# Varying a minibinder against an HTH merR-type domain-containing protein

The target is an HTH merR-type domain-containing protein.

Target sequence: MQAITIGEASRRTGWSPRMLRYLEQTGLVAPRRTNASYRRYGIRELNQLSALGELRRRFGVELSELTFALRLRRDPELRAAVETWLEGTSVPASDDVSPAWFEWEQRKHERLLAARDAA

Starting binder: MALTPAALAVFAAVFFIYADEDGDADDPDIRRFMRKAMRAARRRVYASRSPEYIELFEEVYRAYRRRYLR

Structure prediction before any mutation:
């Protein structure tokens, strides 16, 4: 398998080069760098990009939701806080629950209410 | 603030996208989290009676079973 440039990855996955840089900045994709610091995307990165794009197109997922979910994967304390919340107990007192998570939940709730009222 | 079915499906989908990194599929903490999240998602998705959320959840749940419940 031969790794490809950011321009080729953009053409294959539909992400703009600006968005590809942003996805790297947030950790949603981690392309390798050449000795000259150029980004190289292998098959793993391309599969990740294609799956992320599908989530956005099919289900309307926001980038902040994706970054929250990625943080959730990496952070055991955040996972524990979400588990407690999922079980219907009170929100944990710790500061390890991110603001993006709260904003995301509020936007989804507001969209559901707006859609119902429009009908 | 209520956890929406879409939020739970996004958690699972992101975990599946990155499942091969760092051995996530074999991590007992990740497996426990996924089991609890999918159980809570199922309860809330079907309580919503939304066909759109049910369709999303079922797609994610099939992927979850293939990866974690062999």
């Amino acid at each position: 398998m031969q790794a490809i440039t950011i321009g080729e990855a953009s053409r294959r996955t539909g992400w703009s080069p600006r968005m590809l840089r942003y996805l790297e900045q947030t950790g949603l994709v981690a392309p390798r760098r050449t000795n000259a610091s150029y980004r190289r995307y292998g098959i793993r990165e391309l599969n990740q990009l294609s799956a992320l794009g599908e989530l956005r197109r099919r289900f309307g997922v926001e980038l902040s939701e994706l970054t929250f979910a990625l943080r959730l994967r990496r952070d055991p304390e955040l996972r524990a806080a979400v588990e407690t919340w999922l079980e219907g107990t009170s929100v944990p007192a710790s500061d390890d629950v991110s603001p993006a998570w709260f904003e995301w939940e509020q936007r989804k709730h507001e969209r559901l209410l707006a859609a119902r009222d429009a009908a | 603030m209520a956890l929406t079915p879409a939020a739970l499906a996004v958690f699972a989908a992101v975990f599946f996208i990155y499942a091969d990194e760092d051995g996530d599929a074999d991590d007992p903490d990740i497996r426990r989290f996924m089991r609890k999240a999918m159980r809570a998602a199922r309860r809330r998705v079907y309580a919503s009676r939304s066909p759109e959320y049910i369709e999303l959840f079922e797609e994610v749940y099939r992927a979850y079973r293939r990866r974690y419940l062999r």

All structures and outcomes here are computed rather than measured, so every statement about binding is a prediction.

## Round 1

Asp24Glu/Phe33Glu/Lys36His alters the binder's salt bridges from Asp24 to target Arg73 and from Lys36 to target Glu83. It also replaces Phe33, which rests against target Leu72, Arg79, Val82 and Glu83. With these mutations, the modeled complex seems far more loosely bound, so the start remains the working design.

The variant cannot be placed reliably, leaving its contacts unknown. A carboxylate at position 33 plausibly suits neither the nonpolar patch nor its acidic neighbor.

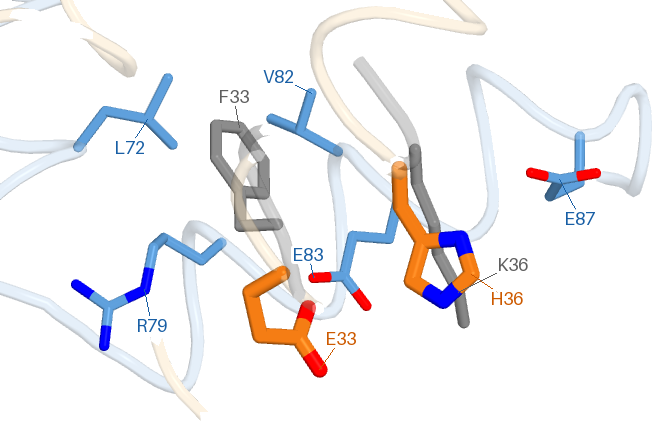
Phe33Glu and Lys36His, overlaid on the earlier pose near target Leu72, Val82 and Glu83, with old side chains gray, new ones orange and target residues blue. Dashes in these pictures mark polar contacts in a single prediction; only those that persist from model to model count as bonds in the text.

## Round 2

In Ala7Met/Ala37Leu/Leu56Ala, Ala7 starts without a steady partner, Ala37 grazes target Leu86, and Leu56 leans on target Phe59. This binder is predicted to bind far more strongly and becomes the working design.

The binder shifts, with Met7 reaching target Glu65 and Phe102, Ala56 meeting target Arg58 and Phe59, and Leu37 making only slight contact. Methionine may fill empty space while alanine permits a closer approach, but neither effect is isolated.

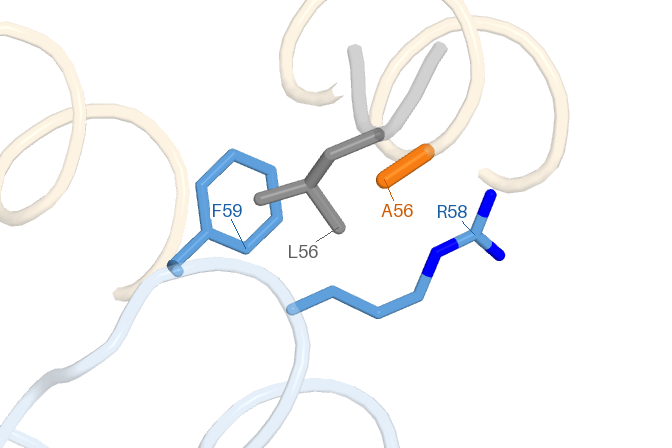
Leu56Ala beside target Arg58 and Phe59, with the old binder overlaid on the new pose.

## Round 3

Next comes Val10Tyr/Glu21Asp/Ala56Asp. Val10 sits among target Phe59, Val61 and Leu66, Glu21 bonds to target Arg44 and Gln48, and Ala56 touches target Arg58 and Phe59. The variant shows much poorer predicted binding and is dropped.

Asp21 and Asp56 pair with target Arg73 and Arg58, respectively, but Tyr10 keeps only target Phe59. The pose moves, perhaps because the ring cannot fit where valine did.

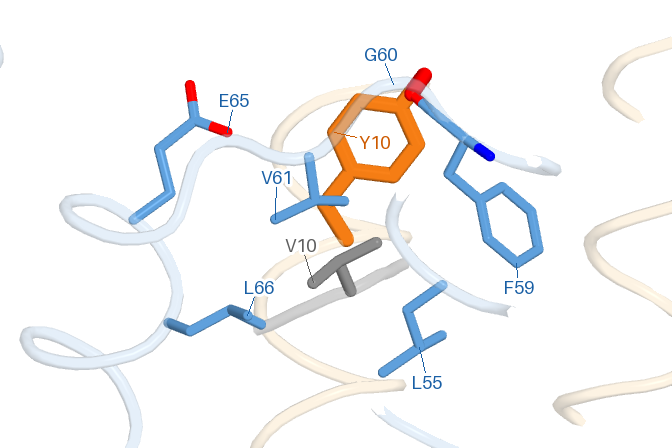
Val10Tyr near target Phe59, Val61 and Leu66.

## Round 4

Ala56Pro changes only the third-helix alanine that meets target Arg58 and Phe59. With proline, the modeled complex seems far more loosely bound, so alanine stays.

Pro56 retains only target Phe59, and binder Asp22 loses its salt bridge to target Arg44. Proline lacks the amide hydrogen used in helical bonding, so it may distort this helix.

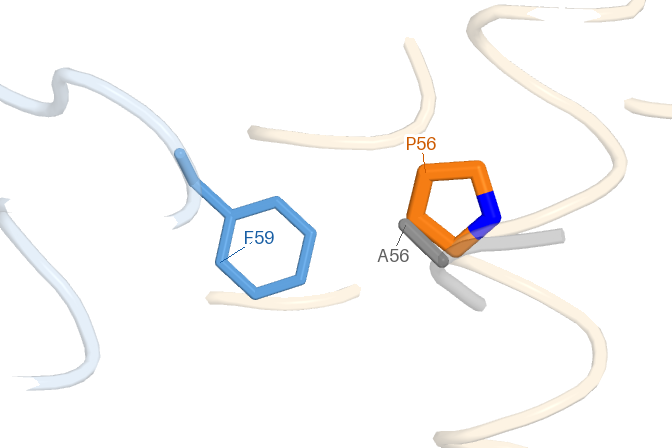
Ala56Pro beside target Phe59, with the old binder overlaid on the new pose.

## Round 5

Phe11Lys/Lys36Arg/Arg44Leu spans the first two helices. Phe11 contacts target Glu65, Phe68 and Phe102, Lys36 meets target Glu83 and Glu87, and binder Arg44 lies against target Val91 and Pro92. This binder is expected to bind far more weakly than the working design and is set aside.

In a shifted pose, Lys11 pairs with target Glu65, Arg36 bridges to target Glu83 and Glu87, and Leu44 keeps target Val91. Moving lysine's charge into a largely nonpolar site may cost more than the salt bridges repay.

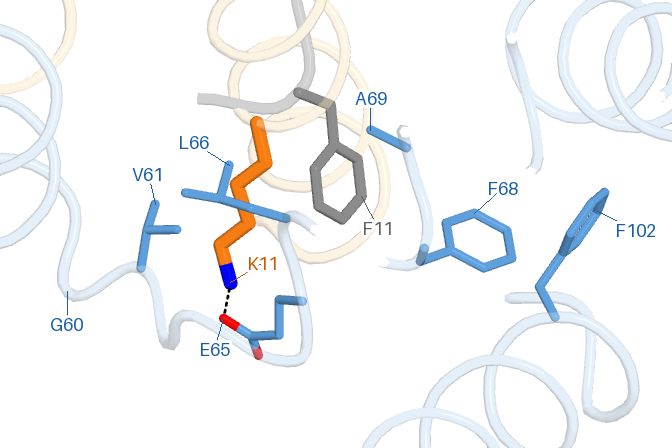
Phe11Lys near target Val61, Glu65, Phe68 and Phe102.

## Round 6

Phe11Ile/Phe15Tyr/Glu21Asp stays within the first helix. Phe11 adjoins target Glu65, Phe68 and Phe102, Phe15 covers target Leu72, Arg73 and Arg79, and Glu21 engages target Arg44 and Gln48. The variant shows much poorer computed binding and is not kept.

As the binder moves, Ile11 meets target Ala69 and Leu72. Tyr15 hydrogen-bonds to the target's Leu72 backbone but leaves Arg79, and Asp21 keeps target Arg44 but loses Gln48. Any of these changes could contribute.

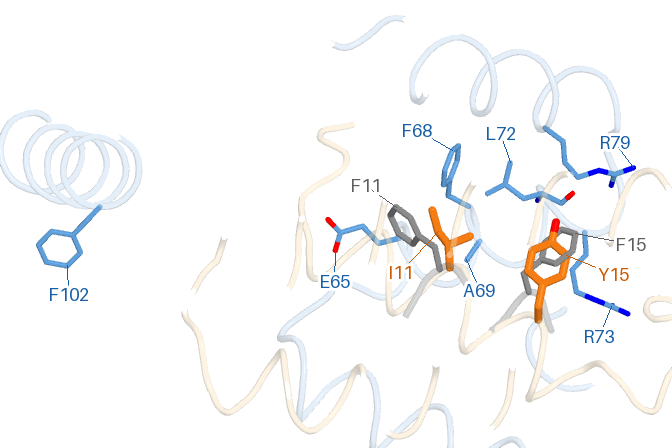
Phe11Ile and Phe15Tyr near target Phe68, Ala69, Leu72 and Arg73.

## Round 7

Ala9Ile enlarges a first-helix residue touching target Phe59. With this mutation, the modeled complex seems about as tightly bound, and the working design keeps alanine.

Ile9 has the same partner, so its extra bulk apparently adds little in this background.

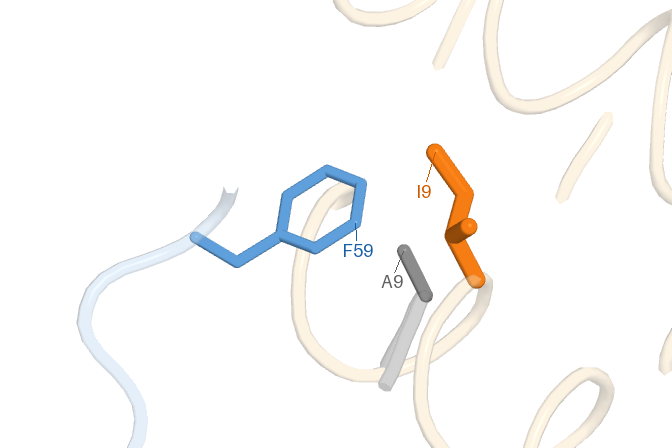
Ala9Ile beside target Phe59.

## Round 8

Lys36Arg replaces the second-helix lysine that touches target Glu83 and forms a salt bridge with target Glu87. This binder is predicted to bind more strongly and becomes the working design.

Arg36 forms salt bridges with both glutamates, probably because its broad guanidinium group can span them. The same mutation was part of round 5, showing how a group can hide a useful member.

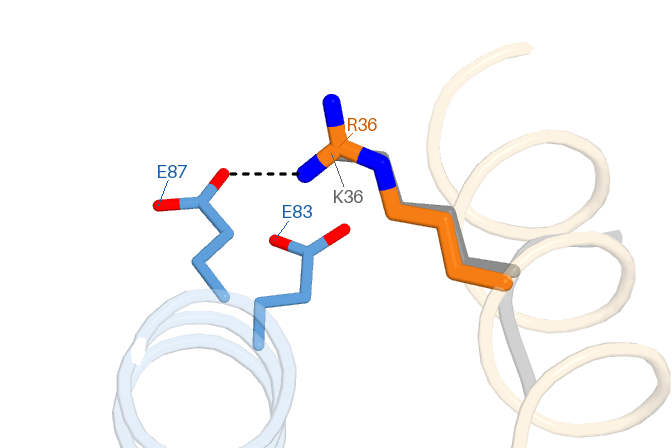
Lys36Arg with target Glu83 and Glu87.

## Round 9

Phe11Ile/Phe16Asp/Arg36Lys replaces the ring against target Glu65, Phe68 and Phe102, a ring with no steady partner, and the arginine spanning target Glu83 and Glu87. The variant shows poorer predicted binding and is discarded.

The pose changes, with Ile11 against target Ala69 and Leu72 and Asp16 still unengaged. Round 8 suggests that lysine costs something, though Lys36 reaches both glutamates here, so its contacts do not explain the loss.

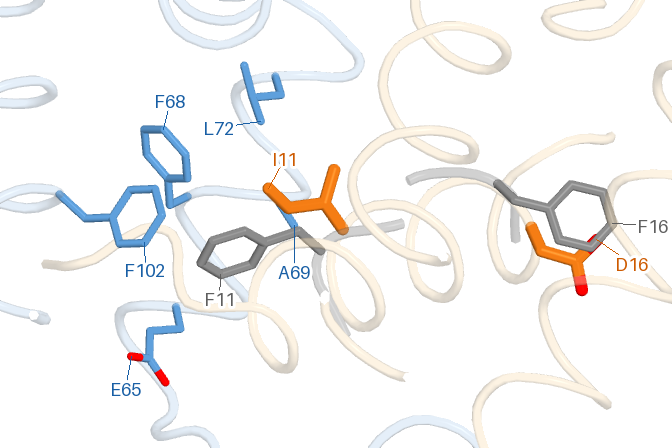
Phe11Ile and Phe16Asp, shown with target Phe68, Ala69 and Leu72.

## Round 10

In Asp22Val/Arg32Leu/Ala47Ile, the outgoing Asp22 pairs with target Arg44 and Arg73, Arg32 brushes target Glu83, and Ala47 has no lasting contact. With these mutations, the modeled complex seems much more loosely bound, and none is retained.

The binder shifts, Val22 only skims target Arg73, and neither Leu32 nor Ile47 finds a steady partner. Losing complementary charges is a likely cause.

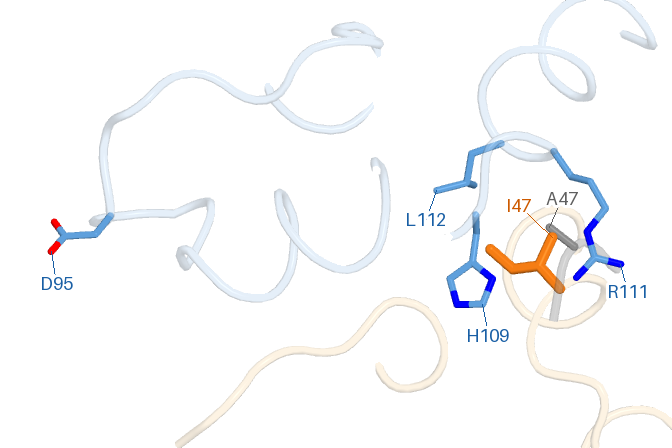
Ala47Ile, shown with target Asp95, His109, Arg111 and Leu112.

## Round 11

Phe11Ile now comes alone, removing the ring beside target Glu65, Phe68 and Phe102. This binder is predicted to bind far more weakly than the working design, which stays unchanged.

Ile11 touches only target Leu72, and binder Ala6, Ala9 and Val10 lose target Phe59 as the pose shifts. In this background, the ring seems to help seat the first helix.

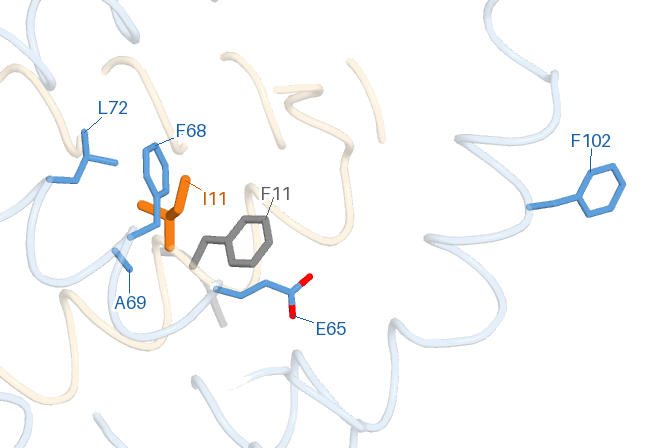
Phe11Ile among target Glu65, Phe68, Leu72 and Phe102.

## Round 12

Phe15Asp/Ile30Trp/Ala56Gln affects every helix. Phe15 lies across target Leu72, Arg73 and Arg79, Ile30 meets target Arg79, and Ala56 adjoins target Arg58 and Phe59. The variant shows much poorer computed binding and is dropped.

In the altered pose, Asp15 pairs with target Arg73, Trp30 reaches Phe15's former partners, and Gln56 has no steady contact. Lost nonpolar packing at positions 15 and 56 may outweigh what tryptophan adds.

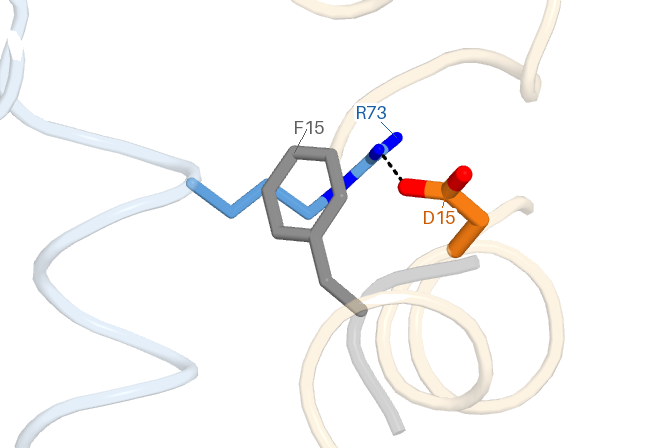
Phe15Asp beside target Arg73, with the old binder overlaid on the new pose.

## Round 13

Ala9Ile/Phe11Ile/Phe16Asp combines familiar mutations. Ala9 touches target Phe59, Phe11 meets target Glu65, Phe68 and Phe102, and Phe16 has no regular partner. With this combination, the modeled complex seems more tightly bound, and all three enter the working design.

Ile9 keeps target Phe59, Ile11 meets target Leu72, and Asp16 remains unengaged. The pose shifts, bringing binder Ile17 against target Gln48 and Ala51.

Alone, Ala9Ile was neutral and Phe11Ile very costly, so the effects appear to depend on one another. Ile9 may preserve contact with target Phe59 as the helix resettles. The milder loss in round 9 than in round 11 hints that Asp16 also helps, though no direct contact explains how.

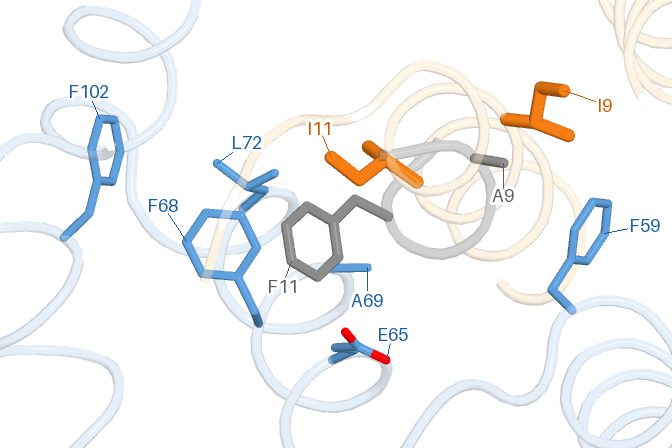
Phe11Ile and Ala9Ile near target Phe59, Phe68 and Leu72.

## Round 14

Leu3Phe/Thr4Ile/Phe33Ala alters the opening loop and second helix. Leu3 rests on target Trp85, Thr4 has no steady partner, and Phe33 contacts target Arg79, Val82 and Glu83. This binder is expected to bind far more weakly and is not kept.

The pose moves, with Phe3 reaching target Trp85, Leu86 and Glu105, and Ile4 reaching target His109 and Leu112. Ala33 retains only target Arg79. As in round 1, losing the Phe33 ring is a plausible cause, though neither round isolates it.

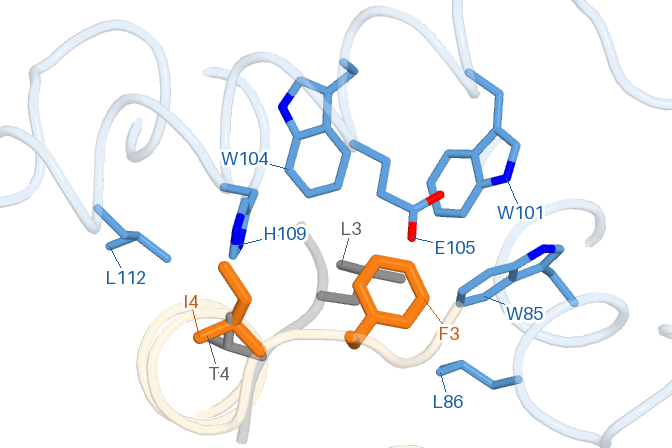
Leu3Phe and Thr4Ile near target Trp85, Leu86, His109 and Leu112.

## Round 15

Met1Tyr/Tyr18Met/Glu21Tyr follows. Met1 touches target Glu65 and Phe68, and Glu21 hydrogen-bonds to target Gln48. Tyr18 nestles among target Leu28, Gln48, Leu70 and Arg73, hydrogen-bonding to the Leu28 backbone. The variant shows much poorer predicted binding and is set aside.

After a shift in pose, Tyr1 has no stable contact, Met18 keeps only target Leu70 and Arg73, and Tyr21 grazes target Arg44. Lost hydrogen bonds probably contribute, since methionine cannot replace tyrosine's hydroxyl.

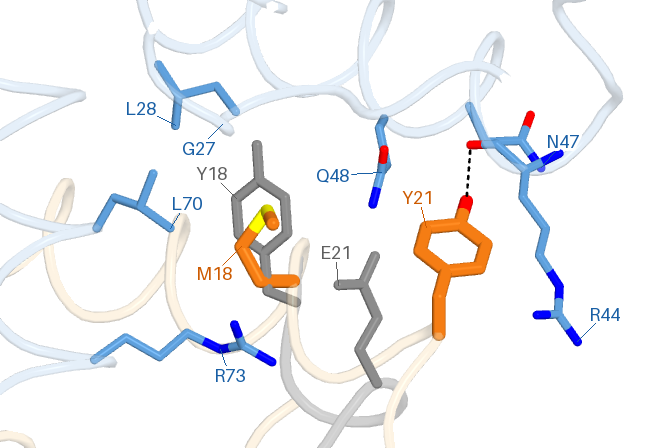
Tyr18Met and Glu21Tyr near target Leu28, Arg44, Gln48 and Arg73.

## Round 16

In Met7Gln/Ala19Leu/Asp22Pro, Met7 starts against target Glu65, while Ala19 brushes target Arg73 and Asp22 forms a salt bridge to it. With these mutations, the modeled complex seems more loosely bound, so the working design stands.

Gln7 hydrogen-bonds to target Glu65, Leu19 remains marginal, and Pro22 has no steady partner. As in round 10, removing the acid beside target Arg73 may be part of the cost.

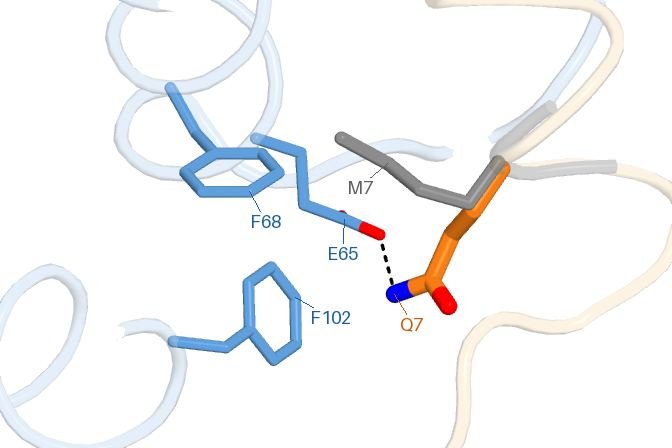
Met7Gln near target Glu65, Phe68 and Phe102.

## Round 17

Tyr18Leu/Ala19Arg/Glu21Asp replaces the tyrosine bonded to the target's Leu28 backbone, the alanine skimming target Arg73, and the glutamate bonded to target Gln48. This binder is predicted to bind more weakly than the working design and is dropped.

Leu18 keeps target Gln48 and Arg73 but loses Leu28 and Leu70. Arg19 makes little contact, and Asp21 switches to a salt bridge with target Arg44. The shorter side chains at 18 and 21 may lack the reach for the original interactions.

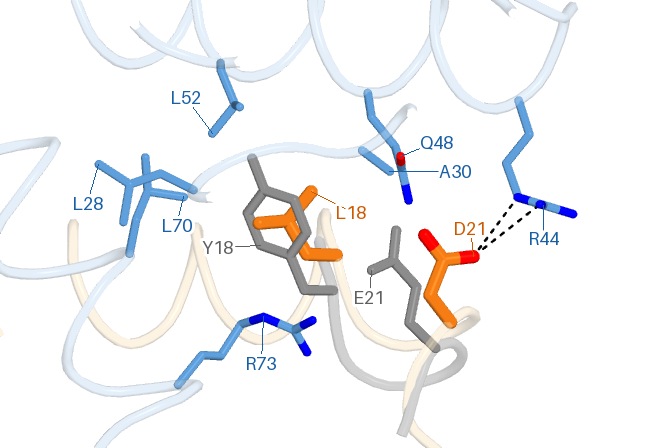
Tyr18Leu and Glu21Asp near target Leu28, Arg44, Gln48 and Leu70.

## The resulting design

The best design is that of round 13, predicted to bind far more strongly than the start, with a confidently modeled interface. It carries Ala7Met/Ala9Ile/Phe11Ile/Phe16Asp/Lys36Arg/Ala37Leu/Leu56Ala.

Final binder: MALTPAMLIVIAAVFDIYADEDGDADDPDIRRFMRRLMRAARRRVYASRSPEYIEAFEEVYRAYRRRYLR

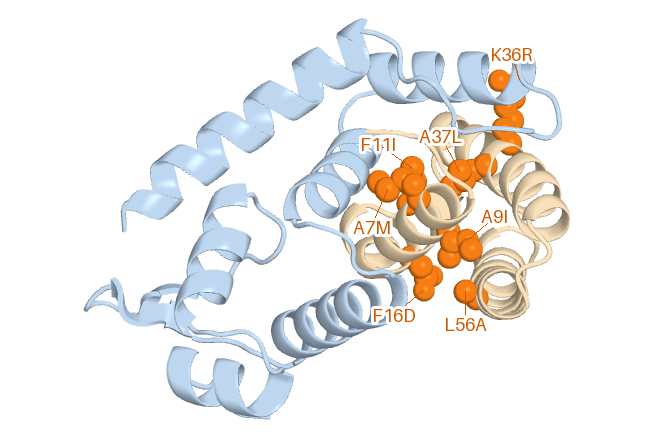
The whole final complex, with the target pale blue, the binder pale orange and side chains that differ from the start as orange spheres.

## What this target wants from a binder

The predictions favor a nonpolar face on the first helix, with Ile9 and Val10 at target Phe59 and Ile11 and Phe15 at target Leu72. They also favor keeping Tyr18, which bonds to the target's Leu28 backbone, and the Phe33 ring over target Arg79 and Val82. Support for positions 10, 15, 18 and 33 comes only from grouped mutations.

Around that face, the models prefer complementary polar groups. Arg36 opposite target Glu83 and Glu87 is the clearest case. Less directly, they support Asp22 near target Arg73 and Glu21 near target Gln48. At binder position 56, a small, helix-friendly alanine fares best.

The predictions argue against proline at 56 and, more tentatively, against a bulky ring at 10 or charges at 11, 15 and 33, even when new salt bridges form. Position 11 is best chosen with its neighbors, since isoleucine is favored over phenylalanine there only alongside Ile9 and Asp16.